# Substitutions in a minibinder against ParE toxin

The target was a ParE toxin from Isosphaeraceae, a member of a family found in bacterial toxin-antitoxin systems.

Target sequence: MIGRYRLLPAADRDLDEQAGYLADNASLETALRYYDNAAASFATIAGMPGMGEHWESADLRLAGLRVWRIEGFEKHLIFYRHGDDGIDIVRVLHGARDIPSILESAAEE

Starting binder, 75 residues: SEYEALMKPIRKLQRIFAPAIWRLHRIAVRAENEGDEELAAEARRAHSELTAYARRVVGPLLEVADILRERERRQ

Backbone model:
Amino acid sequence: MIGRYRLLPAADRDLDEQAGYLADNASLETALRYYDNAAASFATIAGMPGMGEHWESADLRLAGLRVWRIEGFEKHLIFYRHGDDGIDIVRVLHGARDIPSILESAAEE
Amino acid sequence: SEYEALMKPIRKLQRIFAPAIWRLHRIAVRAENEGDEELAAEARRAHSELTAYARRVVGPLLEVADILRERERRQ
């Protein structure tokens, strides 16, 4: 059955930042495709939440976090977990960034 | 270069269009999930129209930019 997902505010800002970067450095079509493929990936993992790999962290505030790659943008990682009604998309981050530091800093807030 | 001078405003247009199109999509999806059929229909229509408009604006600009780039590389 169709799973639901909710895009949390930080993940929403992440998408805008990355799509803005692509609009600046590649093209409108690349930025639009990034949004489309991200949304398709959200729907995929919402339908089968167990498909993403567990994100291993000693930080208990990150418990339950899973990772999935955006189709067609394989360096971009979706971080999600179970929410109240389906899954919550927590962050969307480029794999070249210092992801552990970013996730741990956001958890403290 | 003339290519780079043209690409600057093109990039600004793309940066304006892309997030606006995305926001309309998100509004439509939320409205559909909540059963707000009027908002969903209007957001889907606006999304389609803005996407088509953005392509009509940016496409010809990129064609000119491509020609400039090719001529500069062949010199």

The site on the target was mostly helical, combining acidic residues (D12, D16, D24, E29) with hydrophobic ones (L15, L28, L32, Y35). It also took in a strand from R4 to L7 and the loop residue S27.

All structures and effects on binding described here were computed rather than measured. Each step modified the best design so far, called the parent sequence, and was compared with it.

## Step 1: R55L

Introducing R55L into the binder left its predicted affinity essentially unchanged. Neither the starting design nor this second-helix variant could be placed reliably on the target, so the comparison said little about position 55. The substitution was dropped.

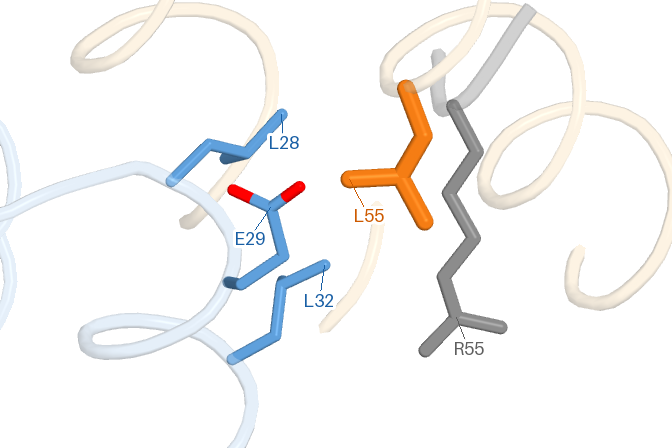
R55L near target L28, E29 and L32, with the old side chain in gray, the new one in orange and target residues in blue. Only one of the repeated predictions is pictured each time, with dashes for its possible hydrogen bonds; the discussion ignores those that don't recur across predictions.

## Step 2: P19Q

After P19Q, the binder was predicted to bind far more tightly. It now adopted a well-defined pose, with Q19 in its first helix hydrogen-bonding to the backbone of target D16. Proline lacks a backbone NH and tends to kink helices, so glutamine may have regularized the helix as well as supplying a polar contact. This variant became the parent sequence.

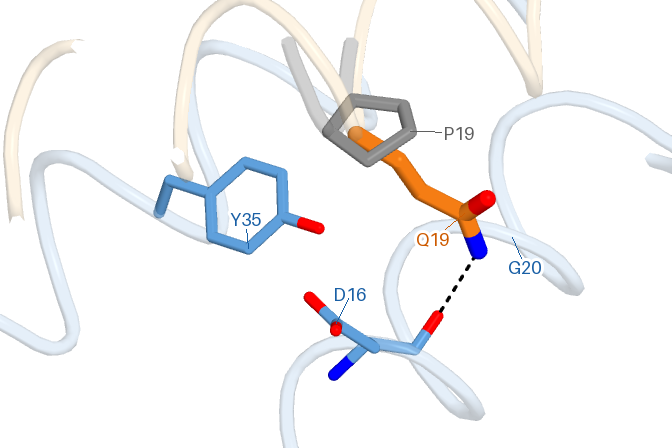
P19Q with target D16, G20 and Y35.

## Step 3: V58L

The binder was next changed by V58L, with no net effect on predicted binding. Valine and leucine both rested against target L28 from the second helix, suggesting that either aliphatic side chain sufficed. Valine stayed.

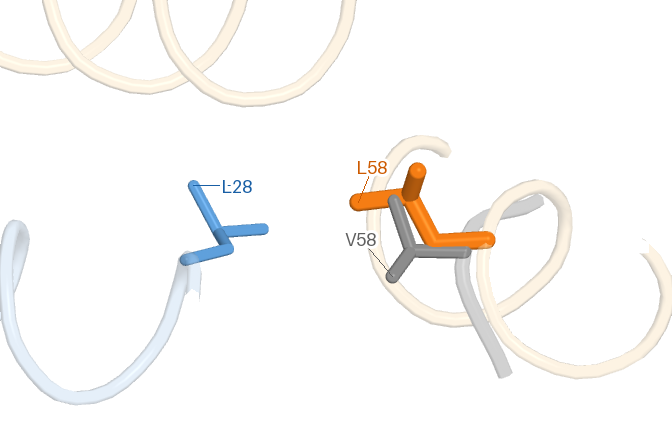
V58L beside target L28.

## Step 4: Q14F/R26H

Introducing Q14F/R26H sharply decreased predicted affinity, leaving no reliable pose. In the parent sequence, binder Q14 hydrogen-bonded to the backbone of target A23 and lay against A23, S27 and L28. Binder R26 touched target L7 and formed a salt bridge with D12. Phenylalanine has no amide, and histidine is short and mostly neutral, so either could have been responsible. Both were discarded.

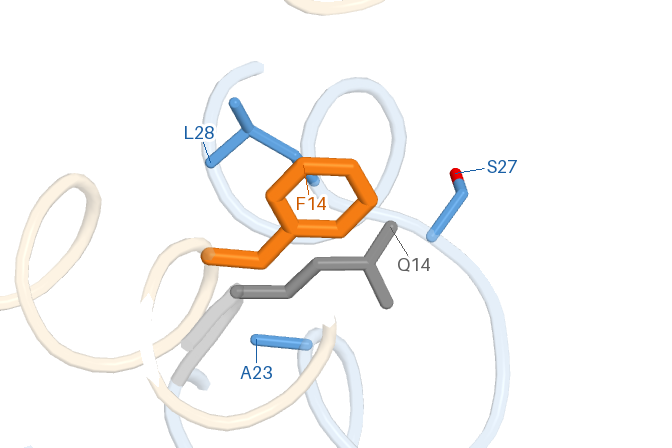
Q14F with target A23, S27 and L28.

## Step 5: W22K

After W22K, the binder was expected to bind far more loosely, and its placement became uncertain. The first-helix tryptophan had packed against target L15, Y35 and A39. A narrow, charged lysine probably could not replace a broad ring on this hydrophobic patch, and W22 was retained.

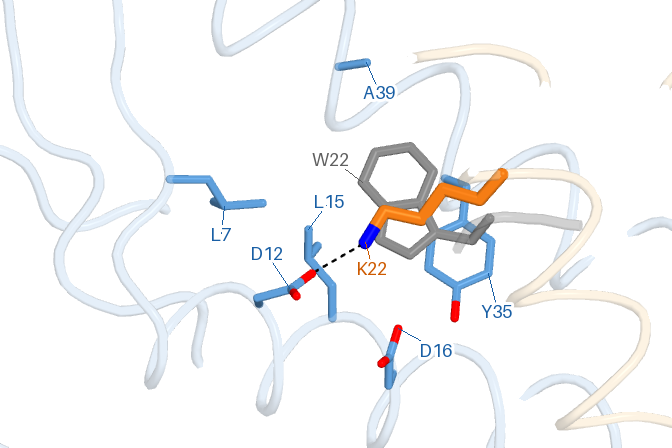
W22K among target L7, D12, L15, D16, Y35 and A39.

## Step 6: A18K

Changing the binder by A18K severely impaired predicted binding and left the pose unresolved. Binder A18, one turn from W22, had only grazed target L28, A31, L32 and Y35. Light contact can mean little spare room, and lysine probably forced bulk and charge into a tight, nonpolar space. It was rejected.

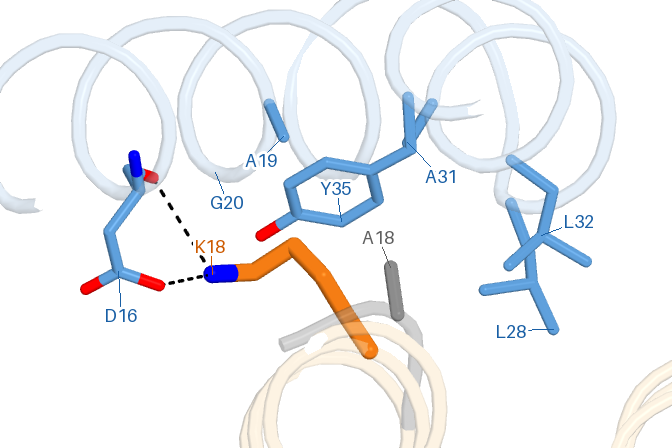
A18K with target D16, A19, G20, L28, A31, L32 and Y35.

## Step 7: Q14L

Introducing Q14L greatly lowered predicted affinity, with no dependable pose. Leucine is close to glutamine in size but cannot form the side-chain hydrogen bond to the backbone of target A23. This step isolated position 14 and suggested that hydrophobic packing alone was insufficient there. Q14 stayed.

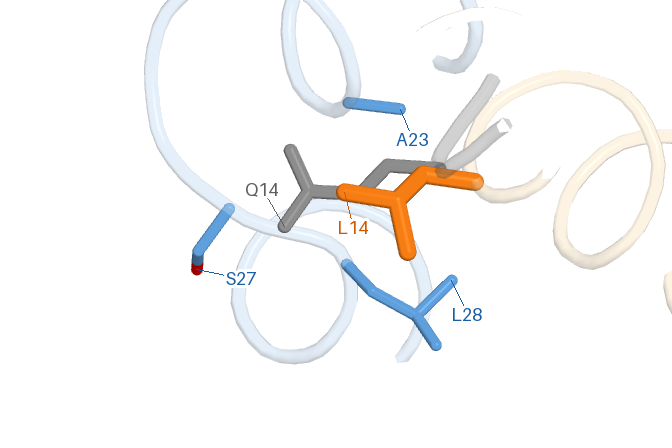
Q14L with target A23, S27 and L28.

## Step 8: A18N

After A18N, the binder was predicted to bind much more weakly and again lacked a settled pose. Even a modest, neutral side chain failed to replace alanine beside target L28, A31, L32 and Y35. Together with A18K, this pointed to intolerance of extra size or polarity, and alanine was kept.

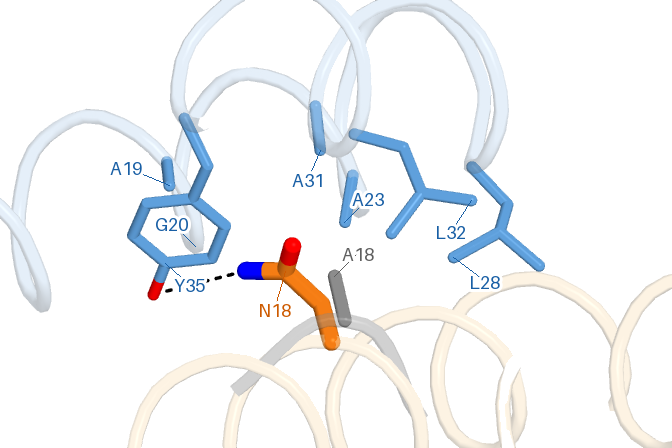
A18N with target A19, G20, A23, L28, A31, L32 and Y35.

## Step 9: R26S/V58I

The binder was changed by R26S/V58I, and predicted binding improved. Binder S26 hydrogen-bonded to target D12 in place of the salt bridge, while I58 maintained the packing on target L28. Binder W22 left target A39 but gained contact with L7 and a hydrogen bond to D12. Binder Q19 now packed against target D16, and binder R11 lost its hold on target D24.

The smaller serine may have let W22 settle where arginine had been, although the two substitutions were not separated. Both entered the parent sequence.

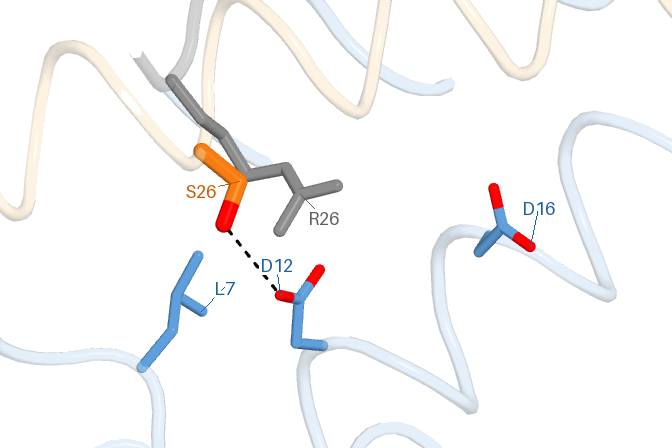
R26S with target L7, D12 and D16.

## Step 10: H47R

Introducing H47R increased predicted affinity. Neither residue at this second-helix position touched the target consistently, and a hydrogen bond from the backbone of binder N33 to target R4 disappeared. The contacts therefore did not explain the gain. R47 was carried forward.

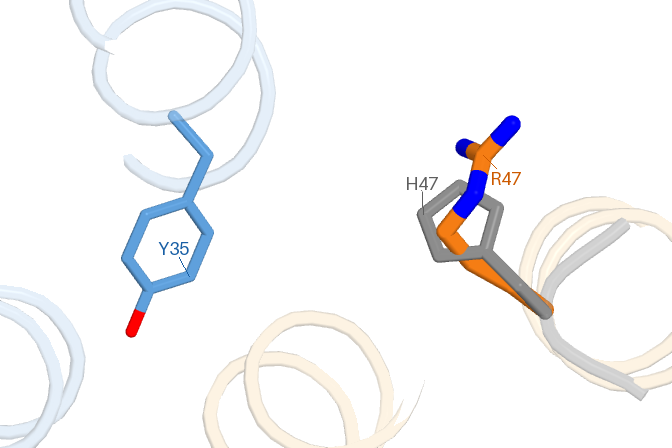
H47R with target Y35.

## Step 11: N33D

After N33D, the binder was expected to bind far more loosely. Binder N33, late in the first helix, had hydrogen-bonded to the backbone of target Y5, whereas aspartate only brushed R4. Binder R11 regained a hydrogen bond to target D24, but Q19 and W22 lost packing on target D16, and W22 also on L7. Aspartate lacks asparagine's donor group, which may have anchored the helix to the strand. N33 remained.

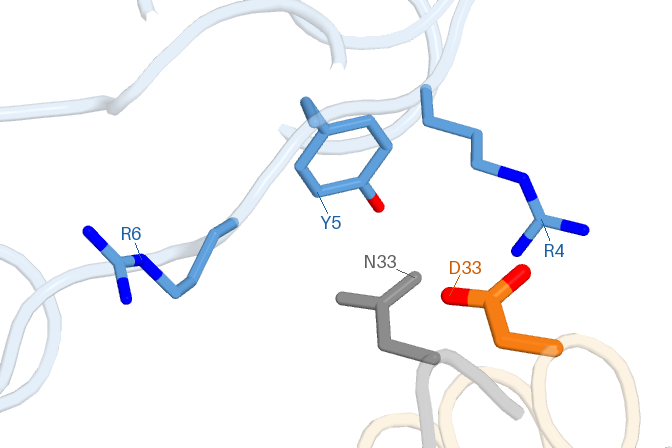
N33D beside target R4, Y5 and R6.

## Step 12: R30E

Changing the binder by R30E impaired predicted binding. Neither side chain made a lasting target contact, but binder Q19 lost its hydrogen bond to target D16, while the N33 backbone regained one to target R4. Reversing a charge near an acidic site may have acted indirectly. Arginine was kept.

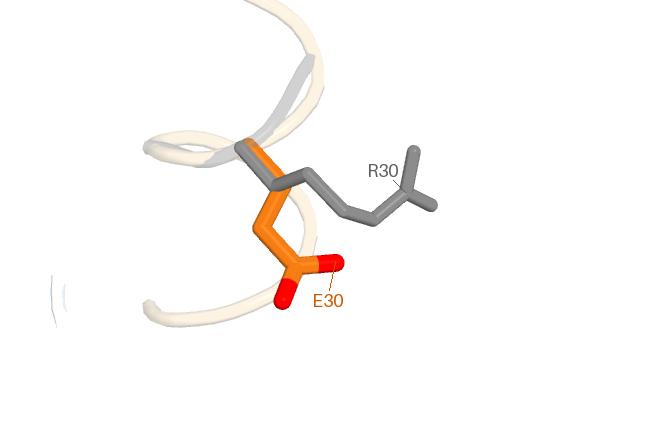
R30E, with no target residue close enough to draw.

## Step 13: E2L/S26R

Introducing E2L/S26R decreased predicted affinity. Binder position 2 stayed clear of the target, while R26 restored the salt bridge with target D12. Binder W22 returned to target A39, both W22 and Q19 lost packing on target D16, and binder Q14 lost packing on target A23. This partial reversal of step 9 suggested that serine allowed a better fit, though E2L could have contributed. Neither was adopted.

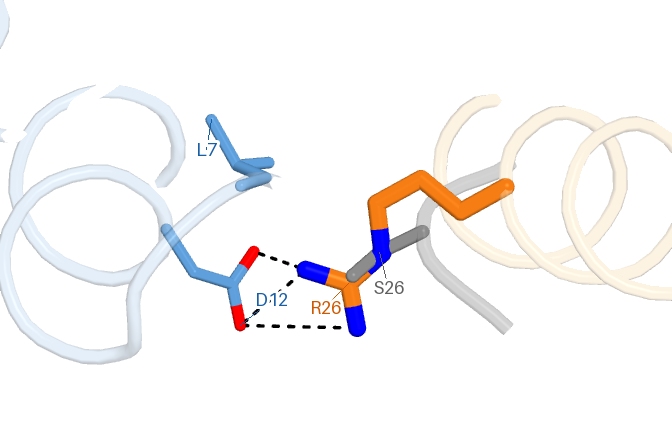
S26R with target L7 and D12.

## Step 14: P9K/N33D

After P9K/N33D, the binder was predicted to bind much less tightly. Binder position 9 made no consistent contact with either side chain. D33 formed a salt bridge with target R4, but the hydrogen bonds from binder positions 33 and 25 to target Y5 vanished, as did the packing of Q19 and W22 on target D16. N33D alone had been similarly damaging, making it the likely cause despite the new ion pair. Both were discarded.

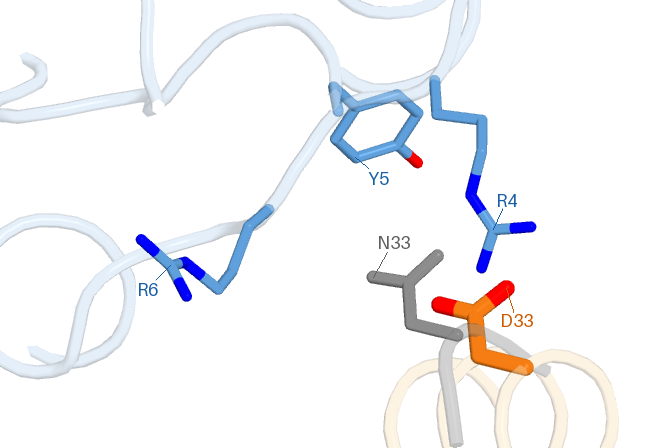
N33D with target R4, Y5 and R6.

## Step 15: I58Y

The binder was changed by I58Y, and predicted binding suffered greatly. Tyrosine still touched target L28, but binder R55 lost its packing against target E29. Since valine, leucine and isoleucine had all been accommodated, the larger ring may have displaced the second helix. I58 stayed.

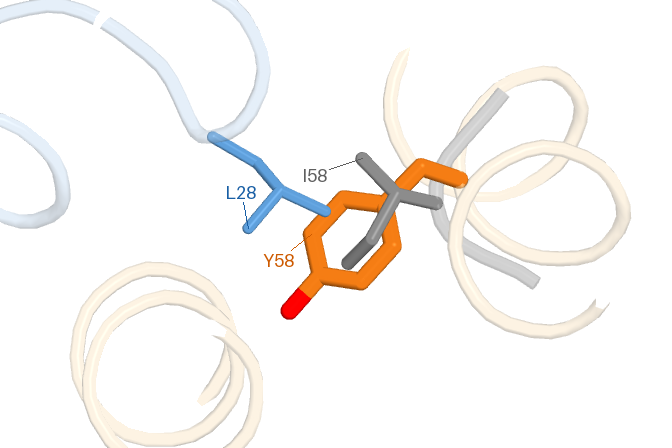
I58Y beside target L28.

## Step 16: A18N/R23Y

Introducing A18N/R23Y sharply reduced predicted affinity, and no reliable pose emerged. Binder A18 had lightly touched target A19, A23, L28, A31 and Y35, while binder R23 had formed a salt bridge with target D12. Tyrosine removed that charge, but A18N had already disrupted an earlier parent on its own, so the cost of R23Y remained unknown. The pair was rejected.

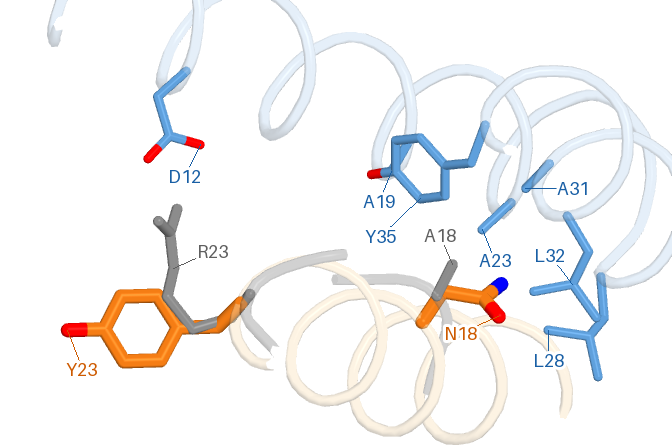
A18N/R23Y laid onto the earlier design's pose, with target D12, A19, A23, L28, A31, L32 and Y35.

## Step 17: A46T

After A46T, the binder was expected to bind about as before. Neither residue at this second-helix position engaged the target consistently, which probably explained the tolerance. The parent sequence was unchanged.

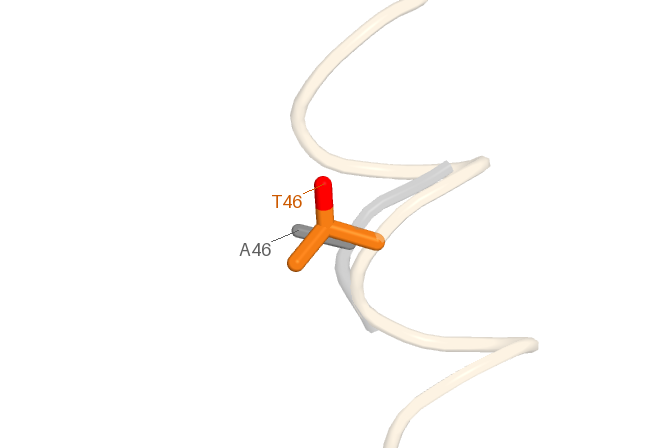
A46T, with no target residue near enough to show.

## Step 18: P60E

Changing the binder by P60E had no net effect on predicted binding. Neither side chain held a target contact. Elsewhere, the binder's N33 backbone gained a hydrogen bond to target R4, and W22 lost packing on target D16. Unlike at position 19, removing proline brought no benefit, and P60 stayed.

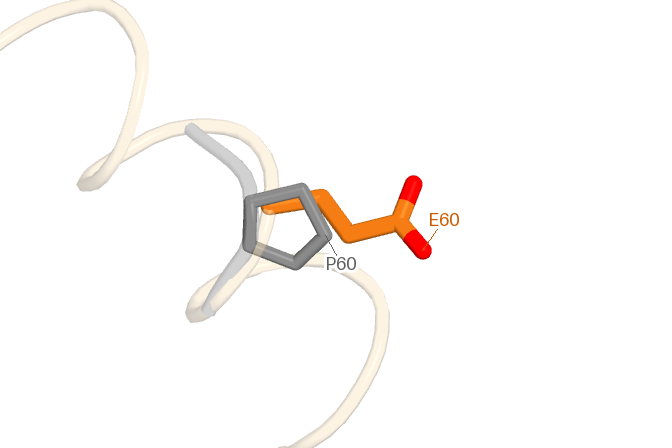
P60E, with no target residue within drawing range.

## The final design

The best design, reached at step 10, carried P19Q/R26S/H47R/V58I. It had a confidently modelled interface and was predicted to bind far better than the start.

Final sequence: SEYEALMKPIRKLQRIFAQAIWRLHSIAVRAENEGDEELAAEARRARSELTAYARRVIGPLLEVADILRERERRQ

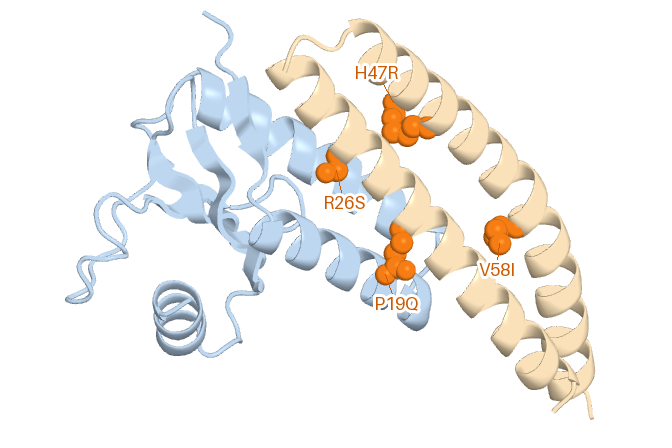
The final complex, with the target in pale blue, the binder in pale orange and side chains that differ from the start as orange spheres.

## What this target wants from a binder

The predictions favored an interface carried mainly by the binder's first helix. At its center, a large aromatic W22 packed against target L7, L15, D16 and Y35, with a small A18 one turn away. Amide side chains at binder positions 14, 19 and 33 hydrogen-bonded to the target backbone. Target D12 accepted hydrogen bonds from binder W22 and S26 and paired with binder R23. On the second helix, position 58 suited a moderate aliphatic side chain against target L28.

The final model also paired binder R15 with target D24 and binder R55 with target E29. Binder I21 packed on target L32, and binder H25 and V29 met target Y5. None of these was tested in a well-defined pose. Arginine was favored at binder positions 30 and 47 without steady contact.

The predictions argued against proline at binder position 19, hydrophobic replacements at 14, larger polar residues at 18, lysine at 22, acids at 30 or 33, and tyrosine at 58. A new salt bridge was no guarantee of better predicted binding, as both variants that gained one lost packing elsewhere and fared worse.